# Designing a minibinder against a bacterial MOSC domain-containing protein

The target is a bacterial MOSC domain-containing protein.

Target sequence: MSAARTGQVVAVCSSPTGGVPKYPQLQVEVGPHGIDGDYHAGPYNRHKKKGEPEPNRRQLTIVAQEVLDEMNLLLDIQLKPGDLAENVLVWGLGDLSDLQPGDRLRLGPVLVEVTAQNQPCKTVAVYHPLLVKHLYGRRGVTAVVLEPGTLRPGDPVTLLRATAAPAGDG

Starting binder sequence: SKREELEELMKEVEEYYRKLGDDDQAESILEGARATPKYESIEEALEFLQEVLKNAKEALAALEAEQ

All structures and binding outcomes described here are computed by a predictive model rather than measured.

## Round 1

Each round alters the best binder so far, the incumbent, which is initially the starting design. The first substitutions are glutamate 40 to aspartate and phenylalanine 48 to tyrosine. Glu40, in binder helix 2, lies against target Leu130, forms a salt bridge with Lys133 and hydrogen-bonds to His134. Phe48, in binder helix 3, rests on target Lys133 and Tyr136.

With these changes, the predicted complex seems far more loosely bound, and the incumbent stays. No reliable binding arrangement emerges. Aspartate may be too short to reach all of glutamate's partners, or tyrosine's hydroxyl may fit poorly.

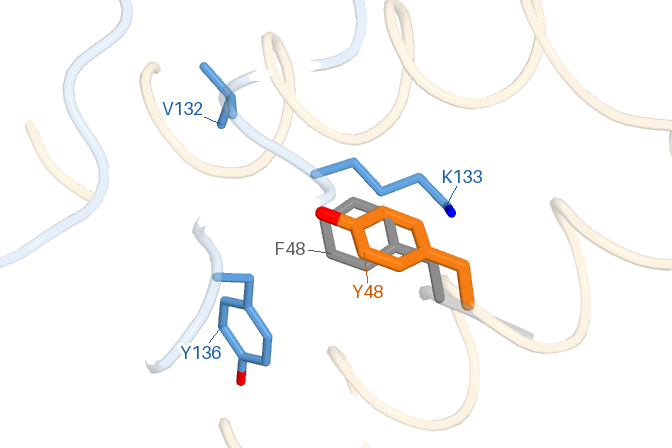
Phenylalanine 48 to tyrosine, overlaid on the incumbent's pose near target Val132, Lys133 and Tyr136, with the old side chain gray, the new one orange and target residues blue. Here and below, any dashes link polar atoms that lie close in one sampled model; the text counts only contacts that most of the models share.

## Round 2

The substitutions are glutamine 25 to arginine and glutamate 40 to tyrosine. Gln25, in binder helix 2, touches target Gln119, while Glu40 engages target Leu130, Lys133 and His134.

This variant is predicted to be much less able to bind, and the model cannot place it with confidence. Tyrosine lacks the charge for the salt bridge, a plausible cost, although arginine may also contribute.

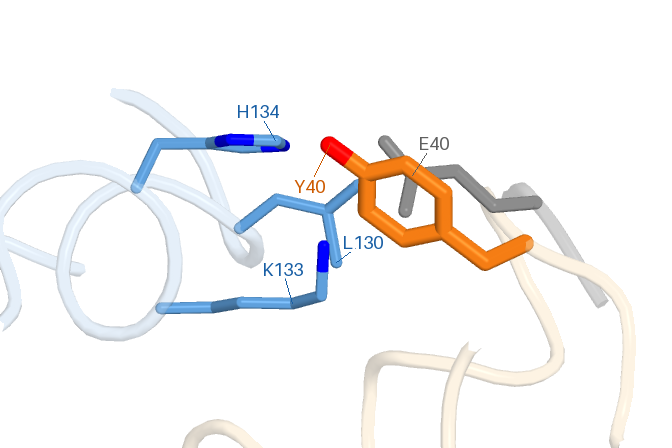
Glutamate 40 to tyrosine, overlaid on the incumbent's pose near target Leu130, Lys133 and His134.

## Round 3

In binder helix 3, glutamate 51 goes to asparagine and asparagine 55 to arginine. Glu51 leans on target Tyr136, and Asn55 hydrogen-bonds to it.

The resulting sequence is expected to bind far more loosely. Its placement is uncertain, but shortening one neighbor of the target tyrosine while greatly lengthening another could spoil the fit around the ring.

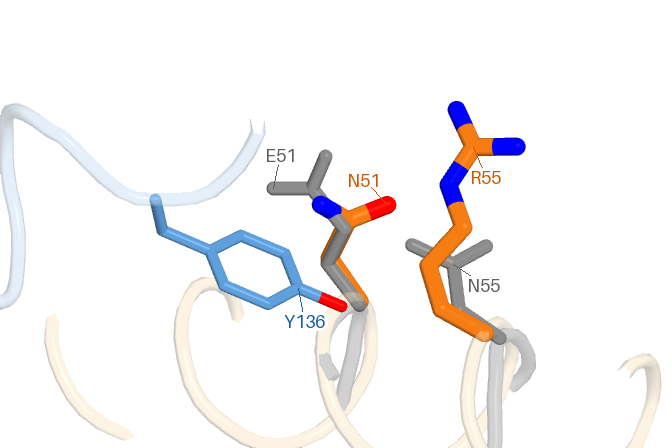
Asparagine 55 to arginine and glutamate 51 to asparagine, overlaid on the incumbent's pose near target Tyr136.

## Round 4

This round combines aspartate 22 to glutamate with phenylalanine 48 to methionine. Asp22 sits in a binder loop without lasting target contact; Phe48 lies against target Lys133 and Tyr136.

In the prediction, the variant performs far worse than the incumbent and finds no dependable pose. Flexible methionine may be a poor stand-in for a flat, rigid ring, though the loop change cannot be excluded.

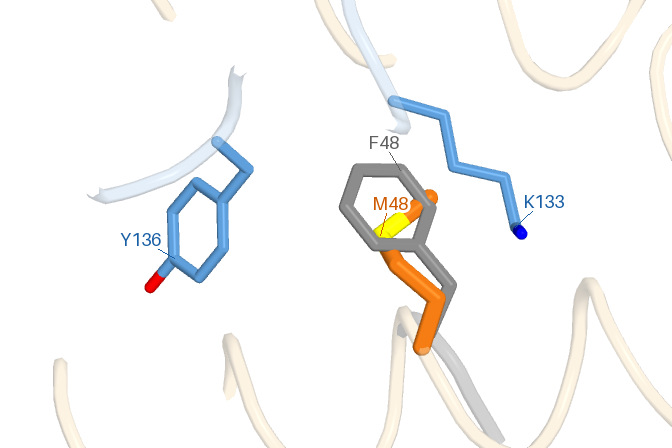
Phenylalanine 48 to methionine, overlaid on the incumbent's pose near target Lys133 and Tyr136.

## Round 5

Next come tyrosine 17 to methionine, in binder helix 1, and glutamate 31 to alanine, in helix 2. Tyr17 only grazes target Tyr136, and Glu31 only grazes target Lys122.

According to the model, the pair likely diminishes binding greatly, leaving no trustworthy arrangement. Such faint original contacts do not explain so large an effect.

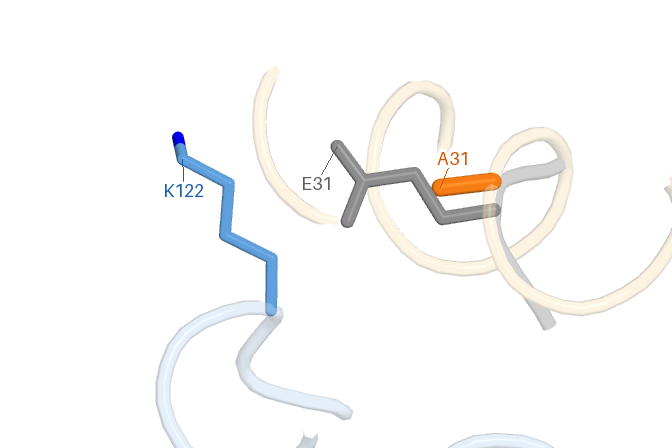
Glutamate 31 to alanine, overlaid on the incumbent's pose near target Lys122.

## Round 6

The substitutions are alanine 35 to leucine and glutamate 51 to glycine. Ala35, in binder helix 2, sits against target Pro129, and Glu51 against target Tyr136.

With both in place, the modelled complex seems much more loosely bound, and its geometry is unresolved. Leucine may crowd the proline, while glycine removes a contacting side chain and tends to destabilize helices.

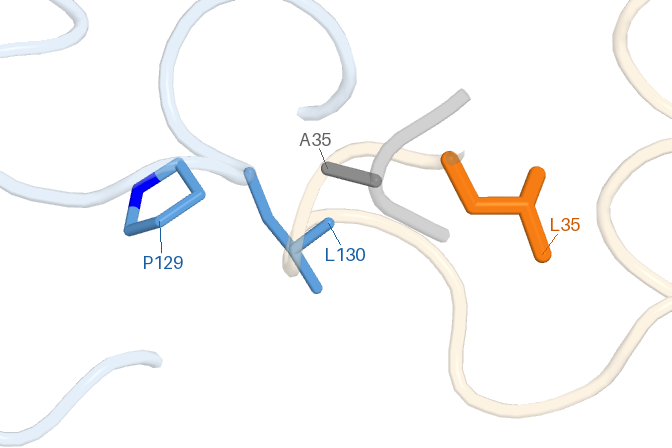
Alanine 35 to leucine, overlaid on the incumbent's pose near target Pro129 and Leu130.

## Round 7

Here isoleucine 29 goes to methionine and asparagine 55 to aspartate. Ile29, in binder helix 2, just brushes target Val132 and Tyr136; Asn55 hydrogen-bonds to that tyrosine.

This variant is predicted to be better able to bind, and it becomes the incumbent, carrying both substitutions forward. Met29 settles against target Tyr136, and Asp55 keeps the hydrogen bond. Methionine's longer, unbranched chain may reach the ring more easily, and a carboxylate is a good acceptor for a tyrosine hydroxyl. Either could account for the gain.

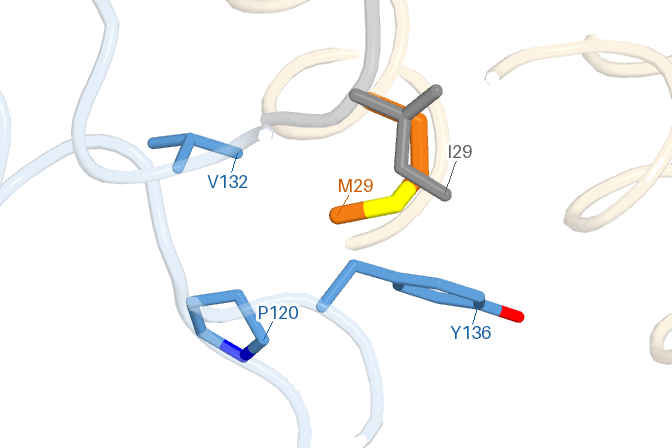
Isoleucine 29 to methionine, with target Pro120, Val132 and Tyr136.

## Round 8

The substitutions are glutamate 31 to isoleucine and aspartate 55 to proline. In the current incumbent, Glu31 lies along target Lys122 and forms a salt bridge with it, while Asp55 hydrogen-bonds to target Tyr136.

The new sequence is computed to bind far more loosely, with no convincing placement. Neither replacement can supply the original polar interaction, and proline may also distort binder helix 3.

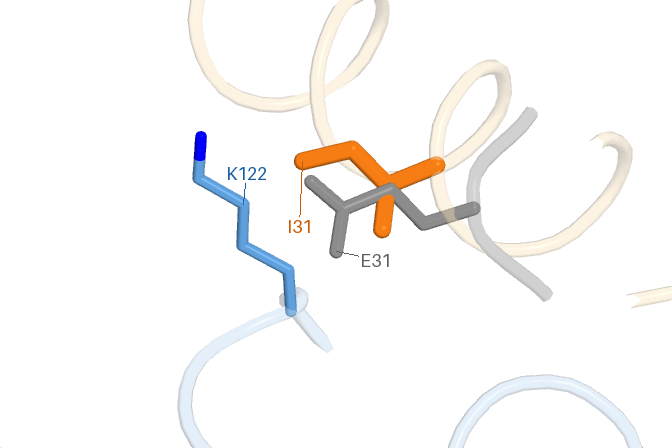
Glutamate 31 to isoleucine, overlaid on the incumbent's pose near target Lys122.

## Round 9

Glutamate 40 goes to glutamine and glutamate 44, in binder helix 3, to methionine. Both glutamates form salt bridges with target Lys133, and Glu40 also meets target Leu130 and His134.

The variant's predicted performance falls far below the incumbent's, and the model does not settle on a pose. Glutamine nearly preserves glutamate's shape, so the loss of negative charge around the lysine is a reasonable suspect.

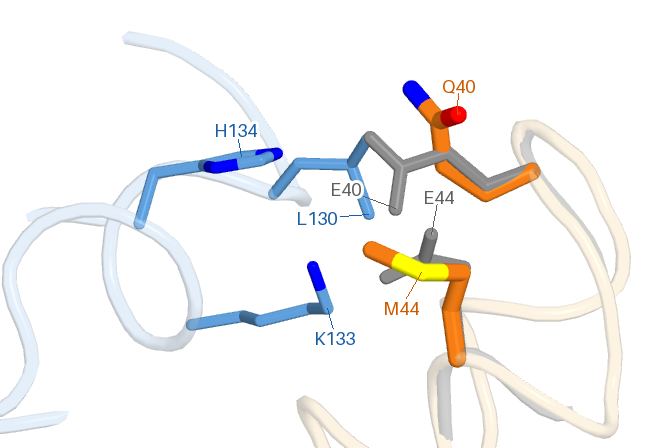
Glutamate 40 to glutamine and glutamate 44 to methionine, overlaid on the incumbent's pose near target Leu130, Lys133 and His134.

## Round 10

In binder helix 2, glycine 32 goes to proline and tyrosine 39 to glutamate. Gly32 makes only glancing contact with target Val132, whereas Tyr39 covers target His128, Pro129 and Leu130.

The model suggests that these changes weaken binding greatly. Pro32 reaches target Val132 and Lys133, but Glu39 no longer meets His128. Binder Gln25 gains a hydrogen bond to the backbone of target Pro120, and binder Glu31 now touches target Ala125. Meanwhile, binder Ala35 and Thr36 lose their packing, and Glu40 loses its bond to target His134. A proline within the helix, the missing ring, or both may shift helix 2 at a cost the new contacts cannot repay.

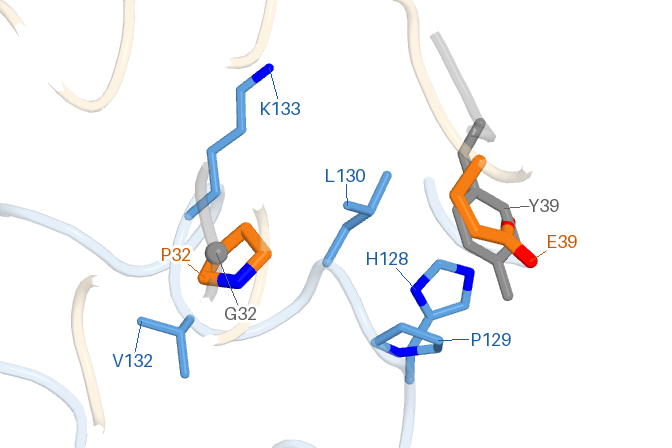
Tyrosine 39 to glutamate and glycine 32 to proline, with target His128, Pro129, Leu130, Val132 and Lys133.

## Round 11

The substitutions are glutamate 27 to arginine and glutamate 40 to valine. Glu27, in binder helix 2, rests against target Lys122; Glu40 engages target Leu130, Lys133 and His134.

With this pair, the computed complex seems far looser and has no well-defined arrangement. Arginine may repel the nearby lysine, and valine can form neither of Glu40's polar interactions.

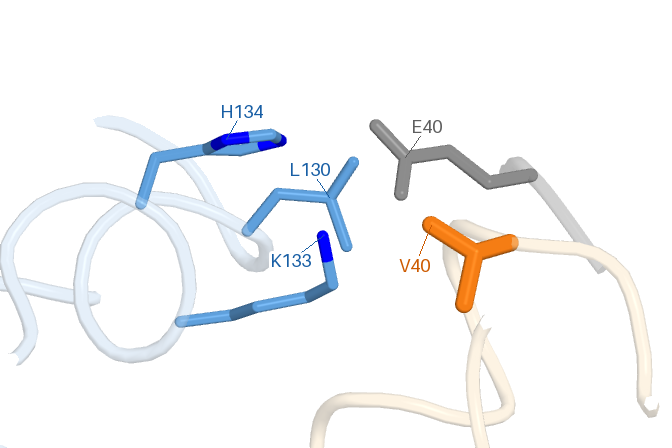
Glutamate 40 to valine, overlaid on the incumbent's pose near target Leu130, Lys133 and His134.

## Round 12

This round pairs glutamate 5 to glutamine with glycine 32 to alanine. Glu5, in binder helix 1, has no persistent target contact, and Gly32 skims target Val132.

The variant is expected to be better able to bind, and both substitutions pass into the new incumbent. Ala32 nestles against target Val132 and Lys133. Binder Met29 now also reaches target Val132, although binder Ala35 loses contact with target Pro129. Alanine's methyl plausibly fills a small gap while steadying the helix. Gln5 still makes no regular contact, but its contribution is not tested separately.

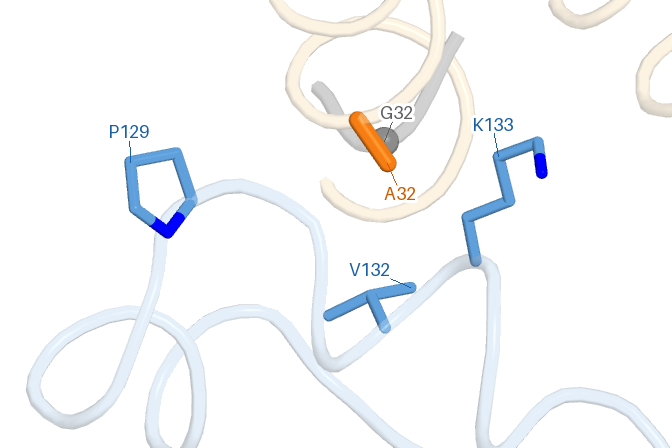
Glycine 32 to alanine, with target Pro129, Val132 and Lys133.

## Round 13

Leucine 6 goes to phenylalanine and threonine 36 to alanine. Leu6, in binder helix 1, does not consistently touch the target; Thr36, in helix 2, lies against target Lys133.

This sequence is predicted to bind far more loosely. Phe6 makes no steady contact, and Ala36 still touches the lysine. Binder Ala35 regains target Pro129, while binder Met29 loses target Val132. These modest shifts do not readily explain the size of the decline.

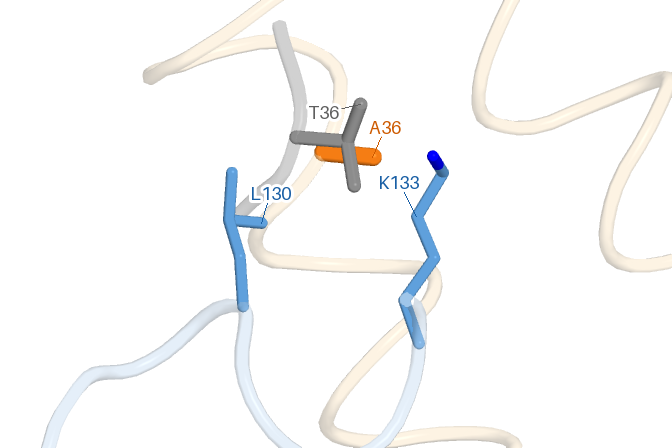
Threonine 36 to alanine, with target Leu130 and Lys133.

## Round 14

The substitutions are glutamate 31 to arginine and glutamate 44 to methionine. Glu31 now only brushes target Lys122, and Glu44 forms a salt bridge with target Lys133.

As modelled, the variant fares much worse than the incumbent and cannot be positioned reliably. Both changes remove negative charge near target lysines, probably weakening the electrostatic match.

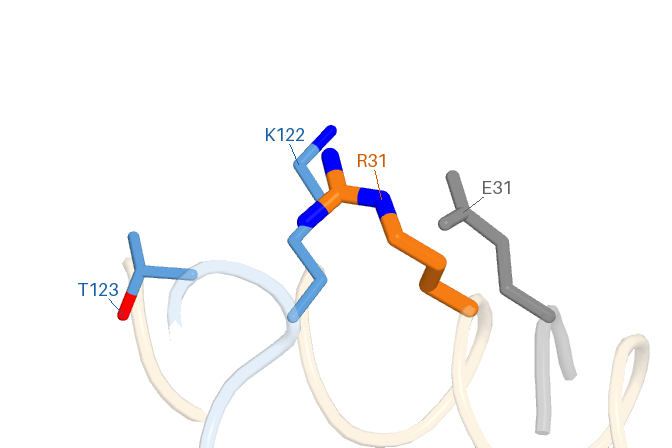
Glutamate 31 to arginine, overlaid on the incumbent's pose near target Lys122 and Thr123.

## Round 15

Serine 28 goes to valine and glutamate 40 to tryptophan. Ser28, in binder helix 2, touches target Cys121 and Lys122 and hydrogen-bonds to the latter's backbone. Glu40 contacts target Leu130, Lys133 and His134.

By the model's account, the pair likely reduces binding sharply, and no credible pose results. Valine has no hydroxyl for the backbone bond, and tryptophan puts uncharged bulk where a salt bridge stood. Either could be responsible.

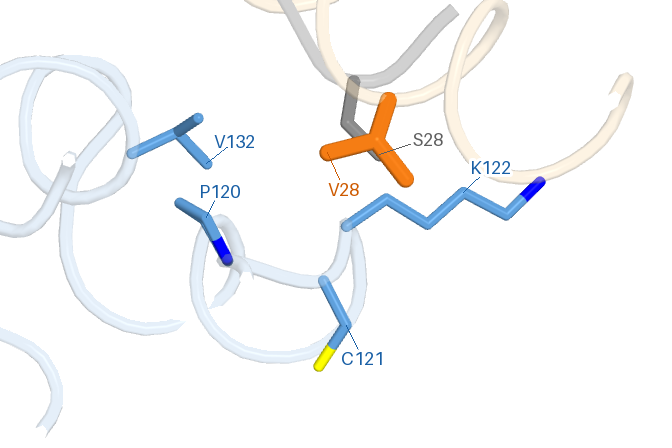
Serine 28 to valine, with target Pro120, Cys121, Lys122 and Val132.

## Round 16

Here alanine 32 goes to isoleucine and glutamate 51 to asparagine. Ala32 fits against target Val132 and Lys133, and Glu51 flanks target Tyr136.

With these substitutions, the predicted complex seems much more loosely bound, and its arrangement is unclear. Branched isoleucine may overfill a space that accommodates a methyl. However, Asn51 also appears in the poorly performing variant of round 3, so it may share the blame.

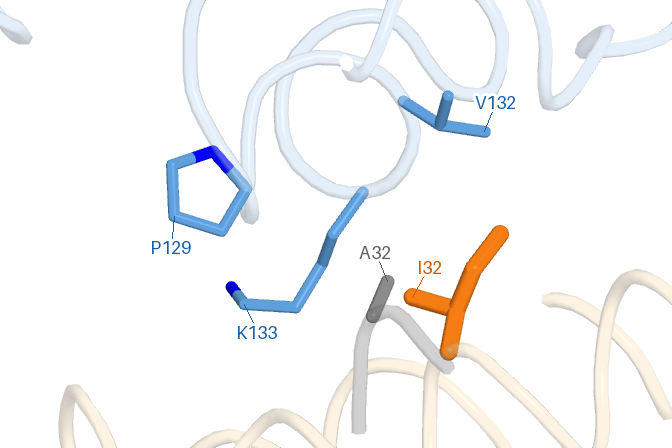
Alanine 32 to isoleucine, with target Pro129, Val132 and Lys133.

## Round 17

The substitutions are glutamate 40 to aspartate and valine 52 to alanine. Glu40 meets target Leu130, Lys133 and His134, while Val52, in binder helix 3, presses against target Tyr136.

The variant is computed to be far less able to bind. Asp40 keeps the salt bridge with target Lys133 but loses Leu130 and His134. Ala52 scarcely reaches the tyrosine, and binder Met29 loses target Val132. This suggests that position 40 needs length as well as charge, though the thinner packing at position 52 may matter too.

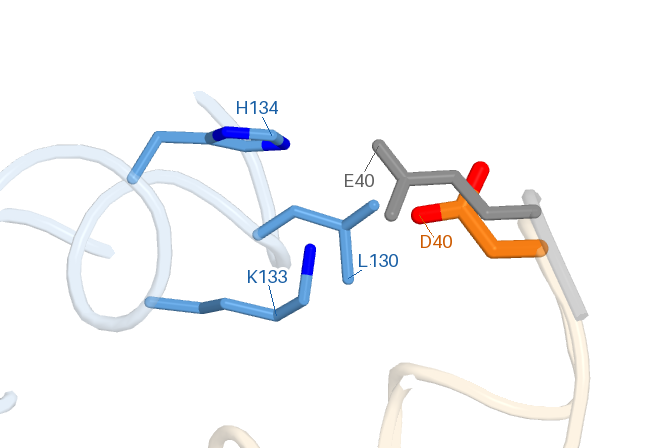
Glutamate 40 to aspartate, with target Leu130, Lys133 and His134.

## Round 18

Glutamate 27 goes to methionine and serine 28 to proline. Both original residues touch target Lys122; Ser28 also contacts target Cys121 and hydrogen-bonds to the lysine's backbone.

This sequence is expected to bind more loosely, so the incumbent stays. Met27 has no stable target contact. Pro28 touches target Cys121, Lys122 and Val132 but lacks the hydrogen bond, and binder Met29 loses target Val132. The new packing apparently does not make up for what is lost around the lysine.

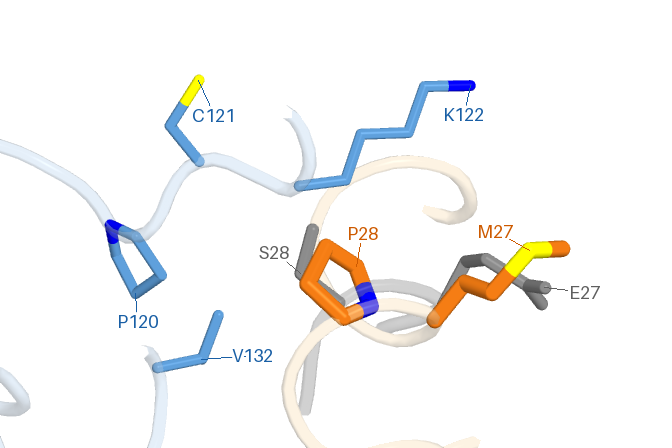
Serine 28 to proline and glutamate 27 to methionine, with target Pro120, Cys121, Lys122 and Val132.

## The best design

The best design comes from round 12. It carries glutamate 5 to glutamine, isoleucine 29 to methionine, glycine 32 to alanine and asparagine 55 to aspartate. It is predicted to bind far better than the starting design, and its interface is modelled with confidence.

Final binder sequence: SKREQLEELMKEVEEYYRKLGDDDQAESMLEAARATPKYESIEEALEFLQEVLKDAKEALAALEAEQ

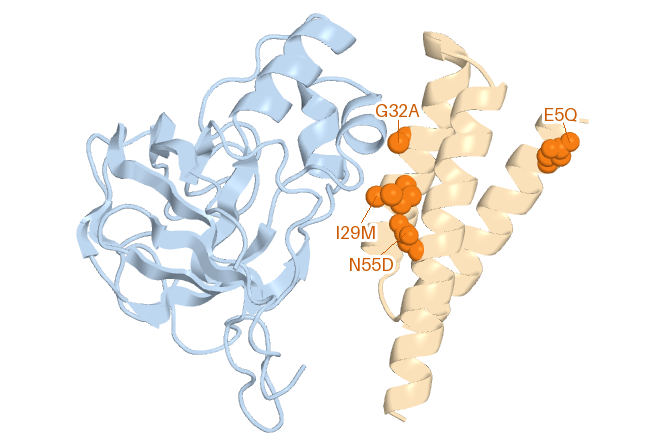
The whole final complex, with the target pale blue, the binder pale orange and side chains that differ from the start as orange spheres.

## What this target wants from a binder

Binder helices 2 and 3 carry the interface. Because every substitution comes paired with another, the preferences of individual positions are inferences.

Around target Lys133, the predictions favor glutamates at binder positions 40 and 44, supported by Thr36. Glu40 also has the reach to meet target Leu130 and His134, and every variant replacing it fares far worse.

Around target Tyr136, they favor hydrophobic packing from binder Met29, Phe48 and Val52, with Glu51 alongside and a short hydrogen-bonding residue, Asp55. Against target Val132, they favor the small methyl of binder Ala32, and across target His128, Pro129 and Leu130, the broad ring of binder Tyr39. Near target Lys122, they favor binder Ser28 for its backbone hydrogen bond and acidic residues at positions 27 and 31.

The predictions disfavor removing or reversing negative charge near the target lysines, adding bulk at binder positions 32 and 35, trimming the side chains around target Tyr136, and placing proline in the contacting helices. The changes they favor are modest ones that add packing while preserving the salt bridges to target Lys133 and the existing hydrogen bonds.